Target, the DNA-directed RNA polymerase subunit Rpo4 from Thermofilum sp.: MAHASVSAGCPAVTYISRGLNTLPGSGGSPMKVLNERLVPLPVVARILEEESRKRELSSIEAITLEYAKKFSKFAADDAEELLNELESAGLPTEVAVQIVNVAPETEAELRTILAPLSRTFTADDIKRILSLVIKYKRKEVE

Starting nanobody: DVQLQESGGGLVQAGGSLRLSCAASGSDSFISQMGWWRQAPGKEREFVARIGAFGNADLADSVKGRFTISIDSAENTLALQMNRLKPEDTAVYYCFAVSGRVYWGQGTQVTVSS

In silico complex, binder last:
């Protein structure tokens, strides 16, 4: 009887797990495995806006959509691209999502986000990761 | 998972003050943002204030100059100081935190009598 208790305010995981990939086929077919993972807030906003056109959002969904629209740092497509680049650079999804949500502007801020990994990052690693964030932030301004 | 516990709500006369607290527990993960939303009876939810891990604070125009948001990092506790309260500030105040996911508290009632 161990099944996931849905925490209030868990929109990223909730919307990924509403896809077909995780549920009855999780033990059955690898090619039917859902892409169950966290997504950054700009992507959550896009998903919830699309859902709001089909049905009434719950209280939690509505608040989450309003928050994500107000405080997202990127368009949804750019957030997805940045997330993919961060994951390709070897960062775990949870940390990569944090980076996209925060959009750190300095090496010190980035190091603070990376600290839970208990991993040594060279100065070049930090500069490369930060350059990815800055690249996508400049696209939003222009 | 992050667990949030609000406290400090209550009944106060217009012009008075209250201080809300929100304690975060249950996770070693980085918390990037914390803040408050509120909902008055029969009204849509309204953003009140947030503070980021790096010190950036944003407050709704309706509360600027009256409300102050702060974090006690030693106790991992968010505070909202509410001064010069008005009847229109009457609402349930919800704490939230962002740590990849958005987590919400259960809410605390603030009632401002005229």
């Amino acid at each position: 009887m161990a099944h996931a208790s849905v925490s209030a305010g868990c929109p990223a995981v909730t919307y990924i797990s509403r896809g077909l990939n995780t549920l009855p086929g999780s033990g059955g077919s690898p090619m039917k495995v859902l892409n169950e993972r966290l997504v950054p807030l700009p992507v959550v906003a896009r998903i919830l806006e699309e859902e709001s056109r089909k049905r009434e959002l719950s209280s939690i969904e509505a608040i989450t959509l309003e928050y994500a629209k107000k405080f997202s740092k990127f368009a949804a497509d750019d957030a997805e691209e940045l997330l993919n680049e961060l994951e390709s650079a070897g960062l775990p999804t949870e940390v990569a999502v944090q980076i996209v949500n925060v959009a750190p502007e300095t090496e010190a801020e980035l190091r603070t986000i990376l600290a839970p990994l208990s991993r040594t990052f060279t100065a070049d690693d930090i500069k490369r990761i930060l350059s990815l964030v800055i690249k996508y932030k400049r696209k939003e301004v222009e | 998972d992050v667990q949030l516990q609000e406290s400090g709500g209550g009944l106060v006369q217009a012009g008075g003050s209250l201080r809300l607290s929100c304690a975060a527990s249950g996770s070693d993960s980085f918390i990037s943002q914390m803040g408050w939303w509120r909902q008055a009876p029969g009204k849509e939810r309204e953003f009140v204030a947030r503070i980021g891990a790096f010190g950036n604070a944003d407050l709704a125009d309706s509360v600027k100059g009256r409300f102050t948001i702060s974090i006690d990092s030693a106790e991992n506790t968010l505070a909202l100081q509410m001064n010069r309260l008005k009847p229109e500030d009457t609402a349930v105040y919800y704490c939230f935190a962002v740590s990849g996911r958005v987590y919400w508290g259960q809410g605390t009632q603030v009632t401002v009598s005229s």

The site was largely helical. The binder's framework and CDR3 covered target I60, I63, Y67 and F71, while CDR1 and CDR2 reached a second patch around target E94, Q98, V102, T112 and I113. Numbering is sequential along each chain, not by an antibody scheme. All structures and binding effects here were computed, and none was measured. Each candidate was compared with its parent, the best design up to that point.

The first candidate carried F54L in CDR2, where the phenylalanine lay against target V102, E109, T112 and I113. It scored far below the parent. No reliable binding mode emerged, which suggests that this design depended on the ring's broad coverage of the patch.

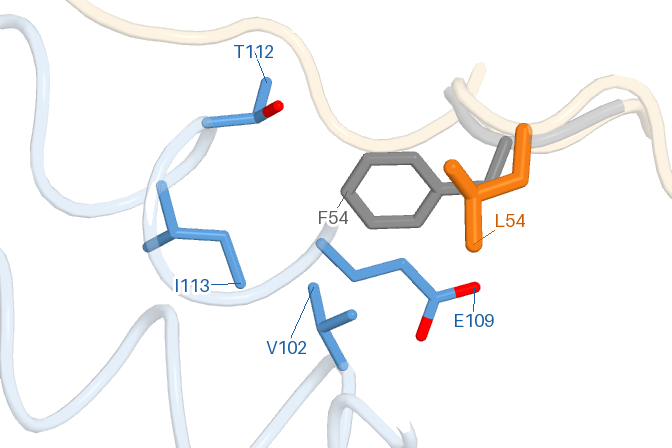
F54L overlaid on the parent's pose beside target V102, E109, T112 and I113, with the old side chain gray, the new one orange and target residues blue. Only one of the repeated predictions is pictured each time, with dashes for its possible hydrogen bonds; the text counts only contacts that most of the models share.

S29G and S32Q were tried together in CDR1. S29 hydrogen-bonded to target E94, and S32 only grazed target Q98 and V102. Predicted binding was weaker. Q32 met both those residues and bonded to target N101, but G29 made no lasting contact, the binder moved, and the backbone bonds from binder F30 and G100 to target Q98 disappeared. The losses probably outweighed the gain, though neither replacement can be blamed alone.

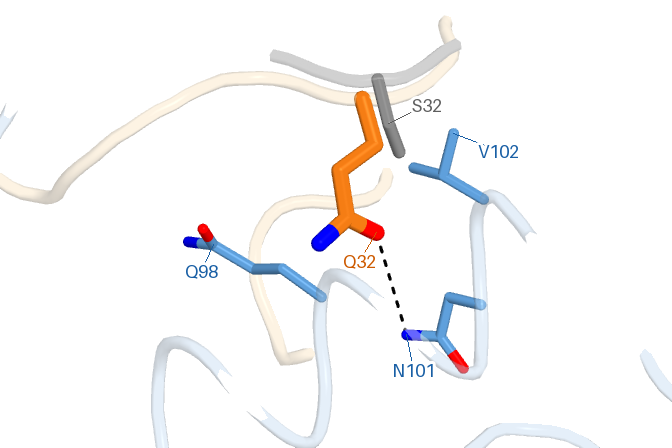
S32Q with target Q98, N101 and V102.

S99N replaced a CDR3 serine that brushed target Q98. Predicted affinity was essentially unchanged, and the starting design remained the parent. In a slightly altered pose, the backbone of N99 bonded to target Q98 while that of binder G100 let go, apparently an even trade.

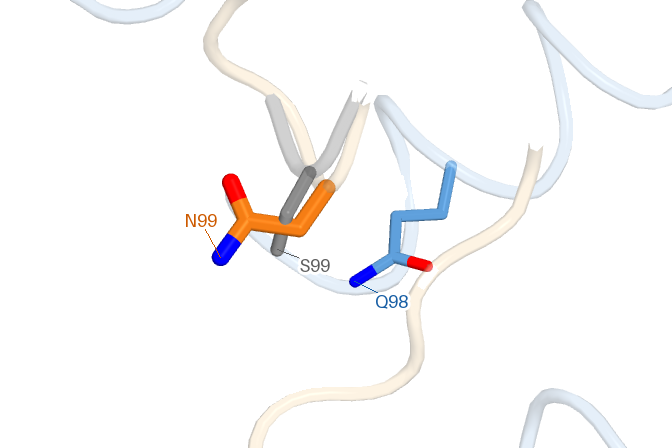
S99N and target Q98, with the parent overlaid on the candidate's pose.

Q33R changed a CDR1 glutamine that hydrogen-bonded to target Y67. Predicted binding was much weaker, and the binder could not be placed with confidence. A longer, positively charged side chain may have been hard to accommodate beside this aromatic surface.

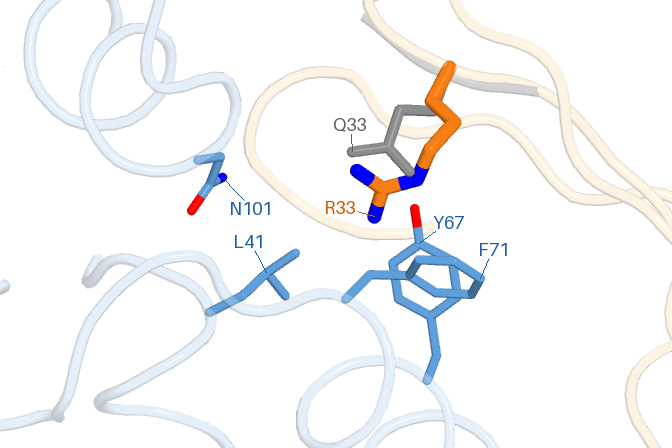
Q33R overlaid on the parent's pose near target L41, Y67, F71 and N101.

G100F and V102L came as a pair in CDR3. Both old residues bound through their backbones, G100 to target Q98 and V102 to target C10. This candidate scored above the parent and took its place. F100 rested against target L38 and E94. L102 formed backbone bonds with target G9 and C10 and set its side chain against target P11, T64 and Y67. The added nonpolar contact probably more than paid for lost hydrogen bonds, including those from binder F30 to target Q98 and binder Q33 to target Y67. How the benefit divided between the replacements was not established.

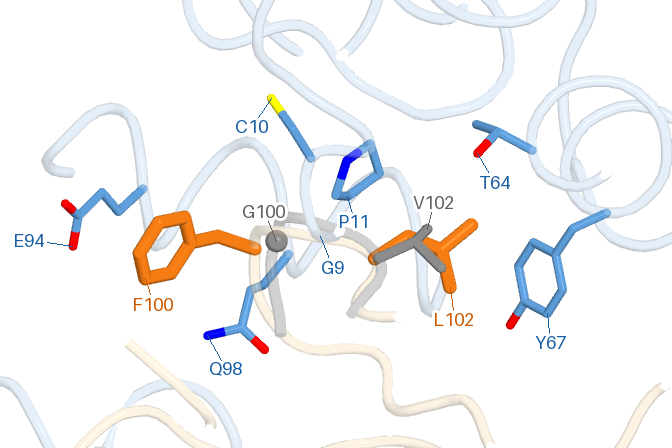
G100F and V102L among target G9, C10, P11, T64, Y67, E94 and Q98.

Y103Q altered a CDR3 tyrosine that leaned on target G9. The candidate scored level with the parent and was set aside. Q103 only skimmed target C10, so the ring's contact had seemingly contributed little.

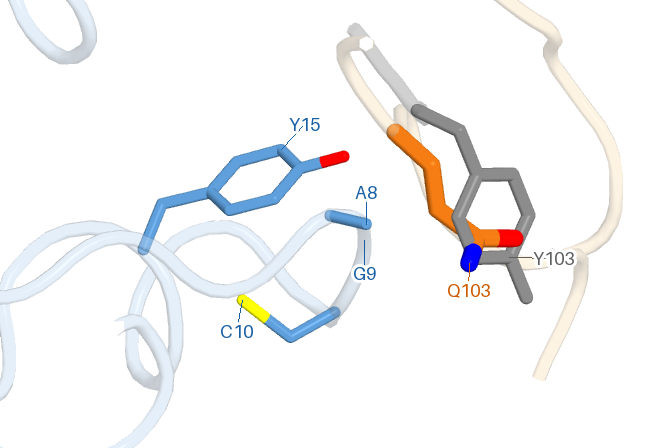
Y103Q near target A8, G9, C10 and Y15.

L102Y replaced the binder leucine that touched target P11, T64 and Y67 and shared backbone bonds with target G9 and C10. Predicted affinity held steady, and leucine stayed. Tyrosine kept the same side-chain partners and the bond to C10. Binder F30 and Q33 regained their hydrogen bonds, while binder W104 lost one to target T64. There appeared to be room for a ring, but no net reward.

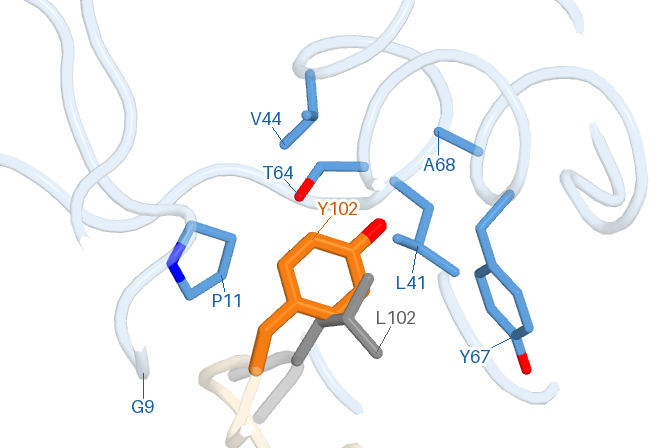
L102Y with target G9, P11, L41, T64 and Y67.

L102F put phenylalanine in place of the same leucine, with the same contacts at stake. Again, predicted binding was about equal to the parent's. The binder resettled, with F102 against target A12, L41, T64 and Y67 and without the backbone bonds to target G9 and C10. Leucine, tyrosine and phenylalanine all reached T64 and Y67, suggesting that this contact mattered more than pairing with the target's N-terminal segment.

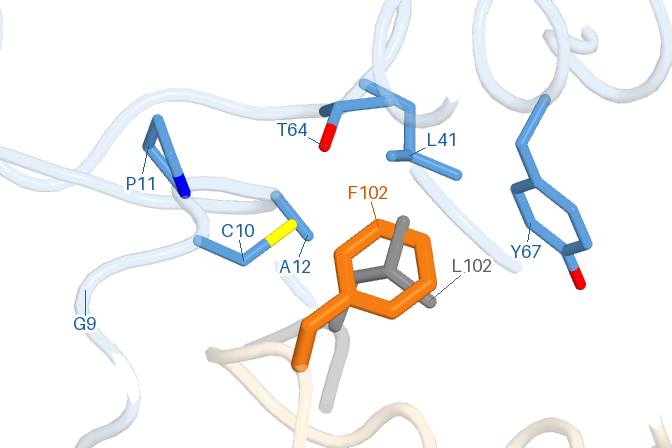
L102F with target P11, A12, L41, T64 and Y67.

S99Y exchanged a binder serine that made only glancing contact with target Q98 and N101. Predicted affinity was lower. Y99 still did no more than brush Q98, and the changes elsewhere were mixed. The contacts did not explain the drop, although a bulky ring may have been awkward within the loop.

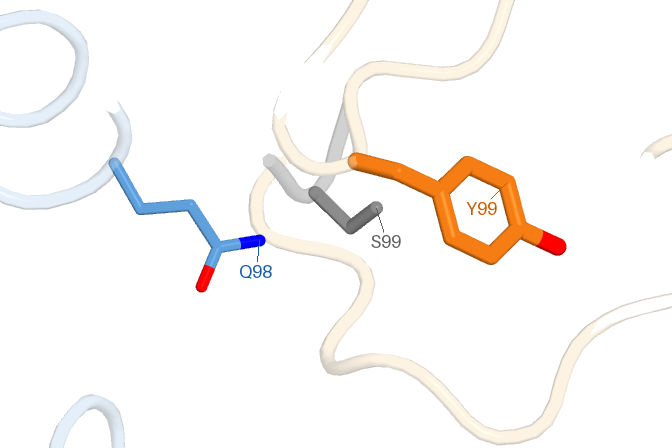
S99Y beside target Q98.

Y103E placed an acid where the binder's tyrosine met target G9. The candidate scored on a par with the parent, which was retained. E103 had no persistent partner on the target, further evidence that this side chain did little for the interface.

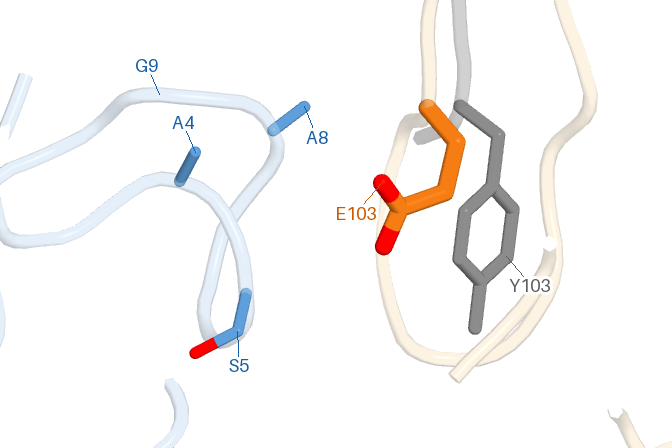
Y103E near target A4, S5, A8 and G9.

L102K and Y103W were combined, replacing the binder leucine on target P11, T64 and Y67 and the tyrosine on target G9. Predicted affinity was far lower. The binder docked differently, with K102 near target A75 and V141, forming a salt bridge to target D78 and a bond to the backbone of target E140. W103 found no stable partner. Since position 103 had tolerated other changes, a charge in the largely nonpolar spot at 102 was the likelier cause, but neither replacement was tested alone.

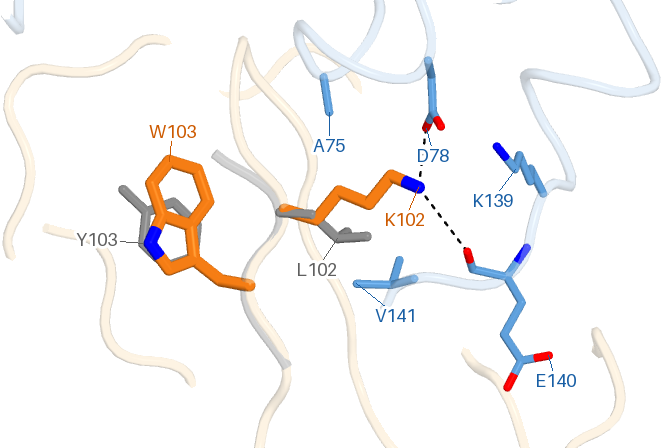
L102K and Y103W with target A75, D78, K139, E140 and V141, the parent overlaid on the candidate's pose.

F96M changed a CDR3 phenylalanine that sat against target Y67. Predicted binding was weaker than the parent's. Methionine still reached Y67, but binder L102 lost target T64 and Y67, and binder W104 lost its bond to T64. The rigid ring may have organized its neighbors in a way that a flexible chain could not.

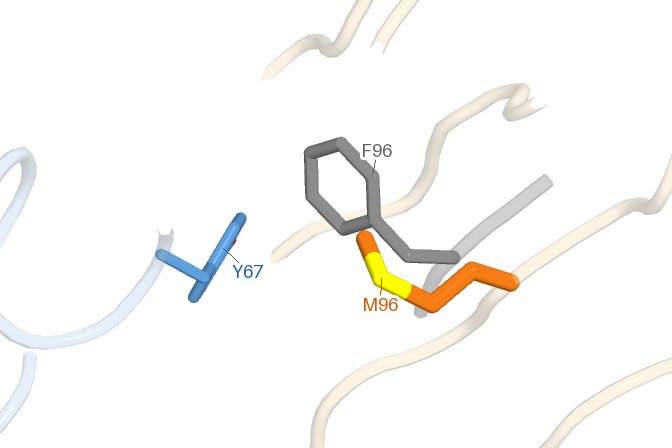
F96M beside target Y67.

F100I replaced the binder phenylalanine lying on target L38 and E94. There was no appreciable change in predicted affinity, and phenylalanine was kept. I100 touched target E94 and Q98 and made a backbone bond to target N101. A branched hydrophobic side chain apparently served as well as an aromatic one.

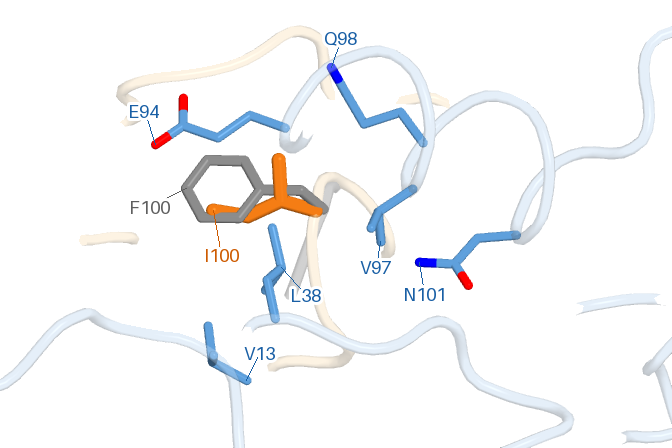
F100I among target V13, L38, E94, V97, Q98 and N101.

F30Q changed a CDR1 phenylalanine in contact with target Q98, T112 and I113. The candidate scored far above the parent and became the new one. The backbone of Q30 bonded to target Q98, and the residue also hydrogen-bonded to the backbone of target T112. Binder S32 gained a bond to Q98 and contact with target V102, and binder W37 reached target F71. Glutamine probably satisfied a polar group that the ring could only cover, letting CDR1 seat more closely.

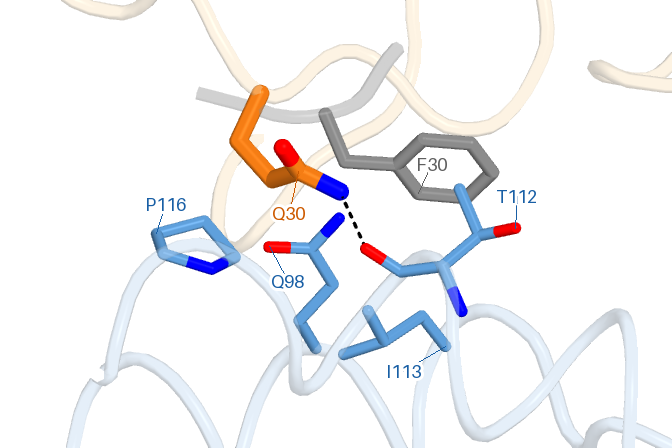
F30Q with target Q98, T112, I113 and P116.

F54L was then tried on this parent, in which the binder's phenylalanine touched target A108 and E109. Predicted binding was stronger, and the replacement was carried forward. L54 kept both contacts and added target T112, which binder A53 now reached too. The same replacement had scored far below the starting design, where the ring covered a broader patch. With CDR1 and CDR3 changed, that coverage was already gone, and the smaller leucine presumably let CDR2 approach T112.

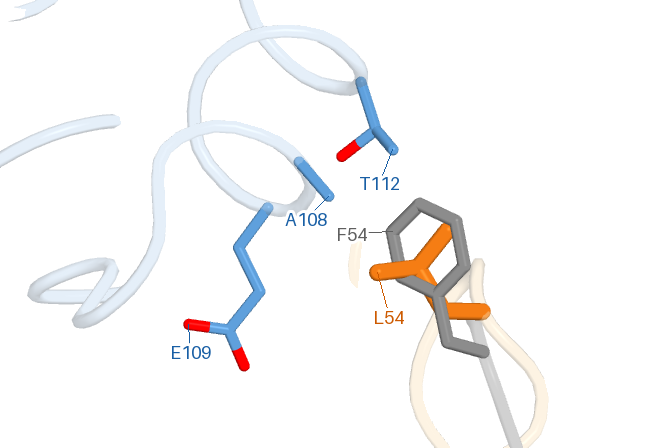
F54L with target A108, E109 and T112.

S99F replaced a binder serine whose backbone now bonded to target N101. This candidate scored below the parent. F99 preserved that bond but added no contact, and binder Q30 lost its backbone bond to target Q98. As with tyrosine, a large ring here seemed to find nothing useful to rest on, and it may have disturbed its surroundings.

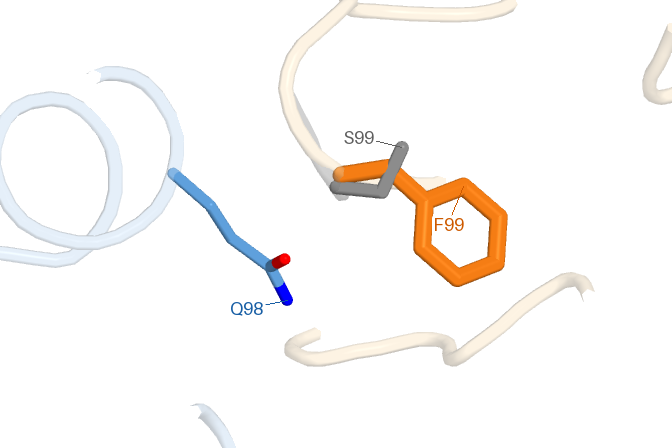
S99F beside target Q98.

The best design overall carried F30Q, F54L, G100F and V102L. Its predicted binding was much stronger than the starting design's, and its interface was modelled with confidence.

Its sequence: DVQLQESGGGLVQAGGSLRLSCAASGSDSQISQMGWWRQAPGKEREFVARIGALGNADLADSVKGRFTISIDSAENTLALQMNRLKPEDTAVYYCFAVSFRLYWGQGTQVTVSS

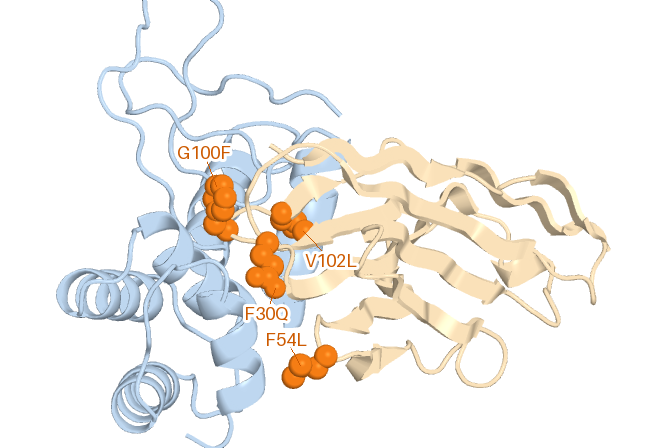
The whole final complex, with the target pale blue, the binder pale orange and side chains that differ from the start as orange spheres.

The predictions favored broad hydrophobic cover of target I60, I63, T64, Y67 and F71. Binder W37, F47, F96, V98, L102 and W104 supplied much of it, although the framework residues were never varied. Position 96 did better with phenylalanine than methionine, and 102 accepted leucine, tyrosine or phenylalanine. Position 100 suited phenylalanine or isoleucine near target E94 and Q98.

Around target Q98, N101 and the T112 backbone, the predictions favored hydrogen bonds, made by glutamine at binder 30, serine at 32 and the backbone at 99 and 100. Leucine at binder 54 was preferred against target A108, E109 and T112, but only in the design that already had the CDR1 and CDR3 replacements, so a replacement rejected on one parent can merit another try on the next. Binder 103 was indifferent to glutamine or glutamate. The predictions argued against aromatic rings at binder 99 and arginine at 33, and, less directly, against lysine at 102 and the pairing of S29G with S32Q.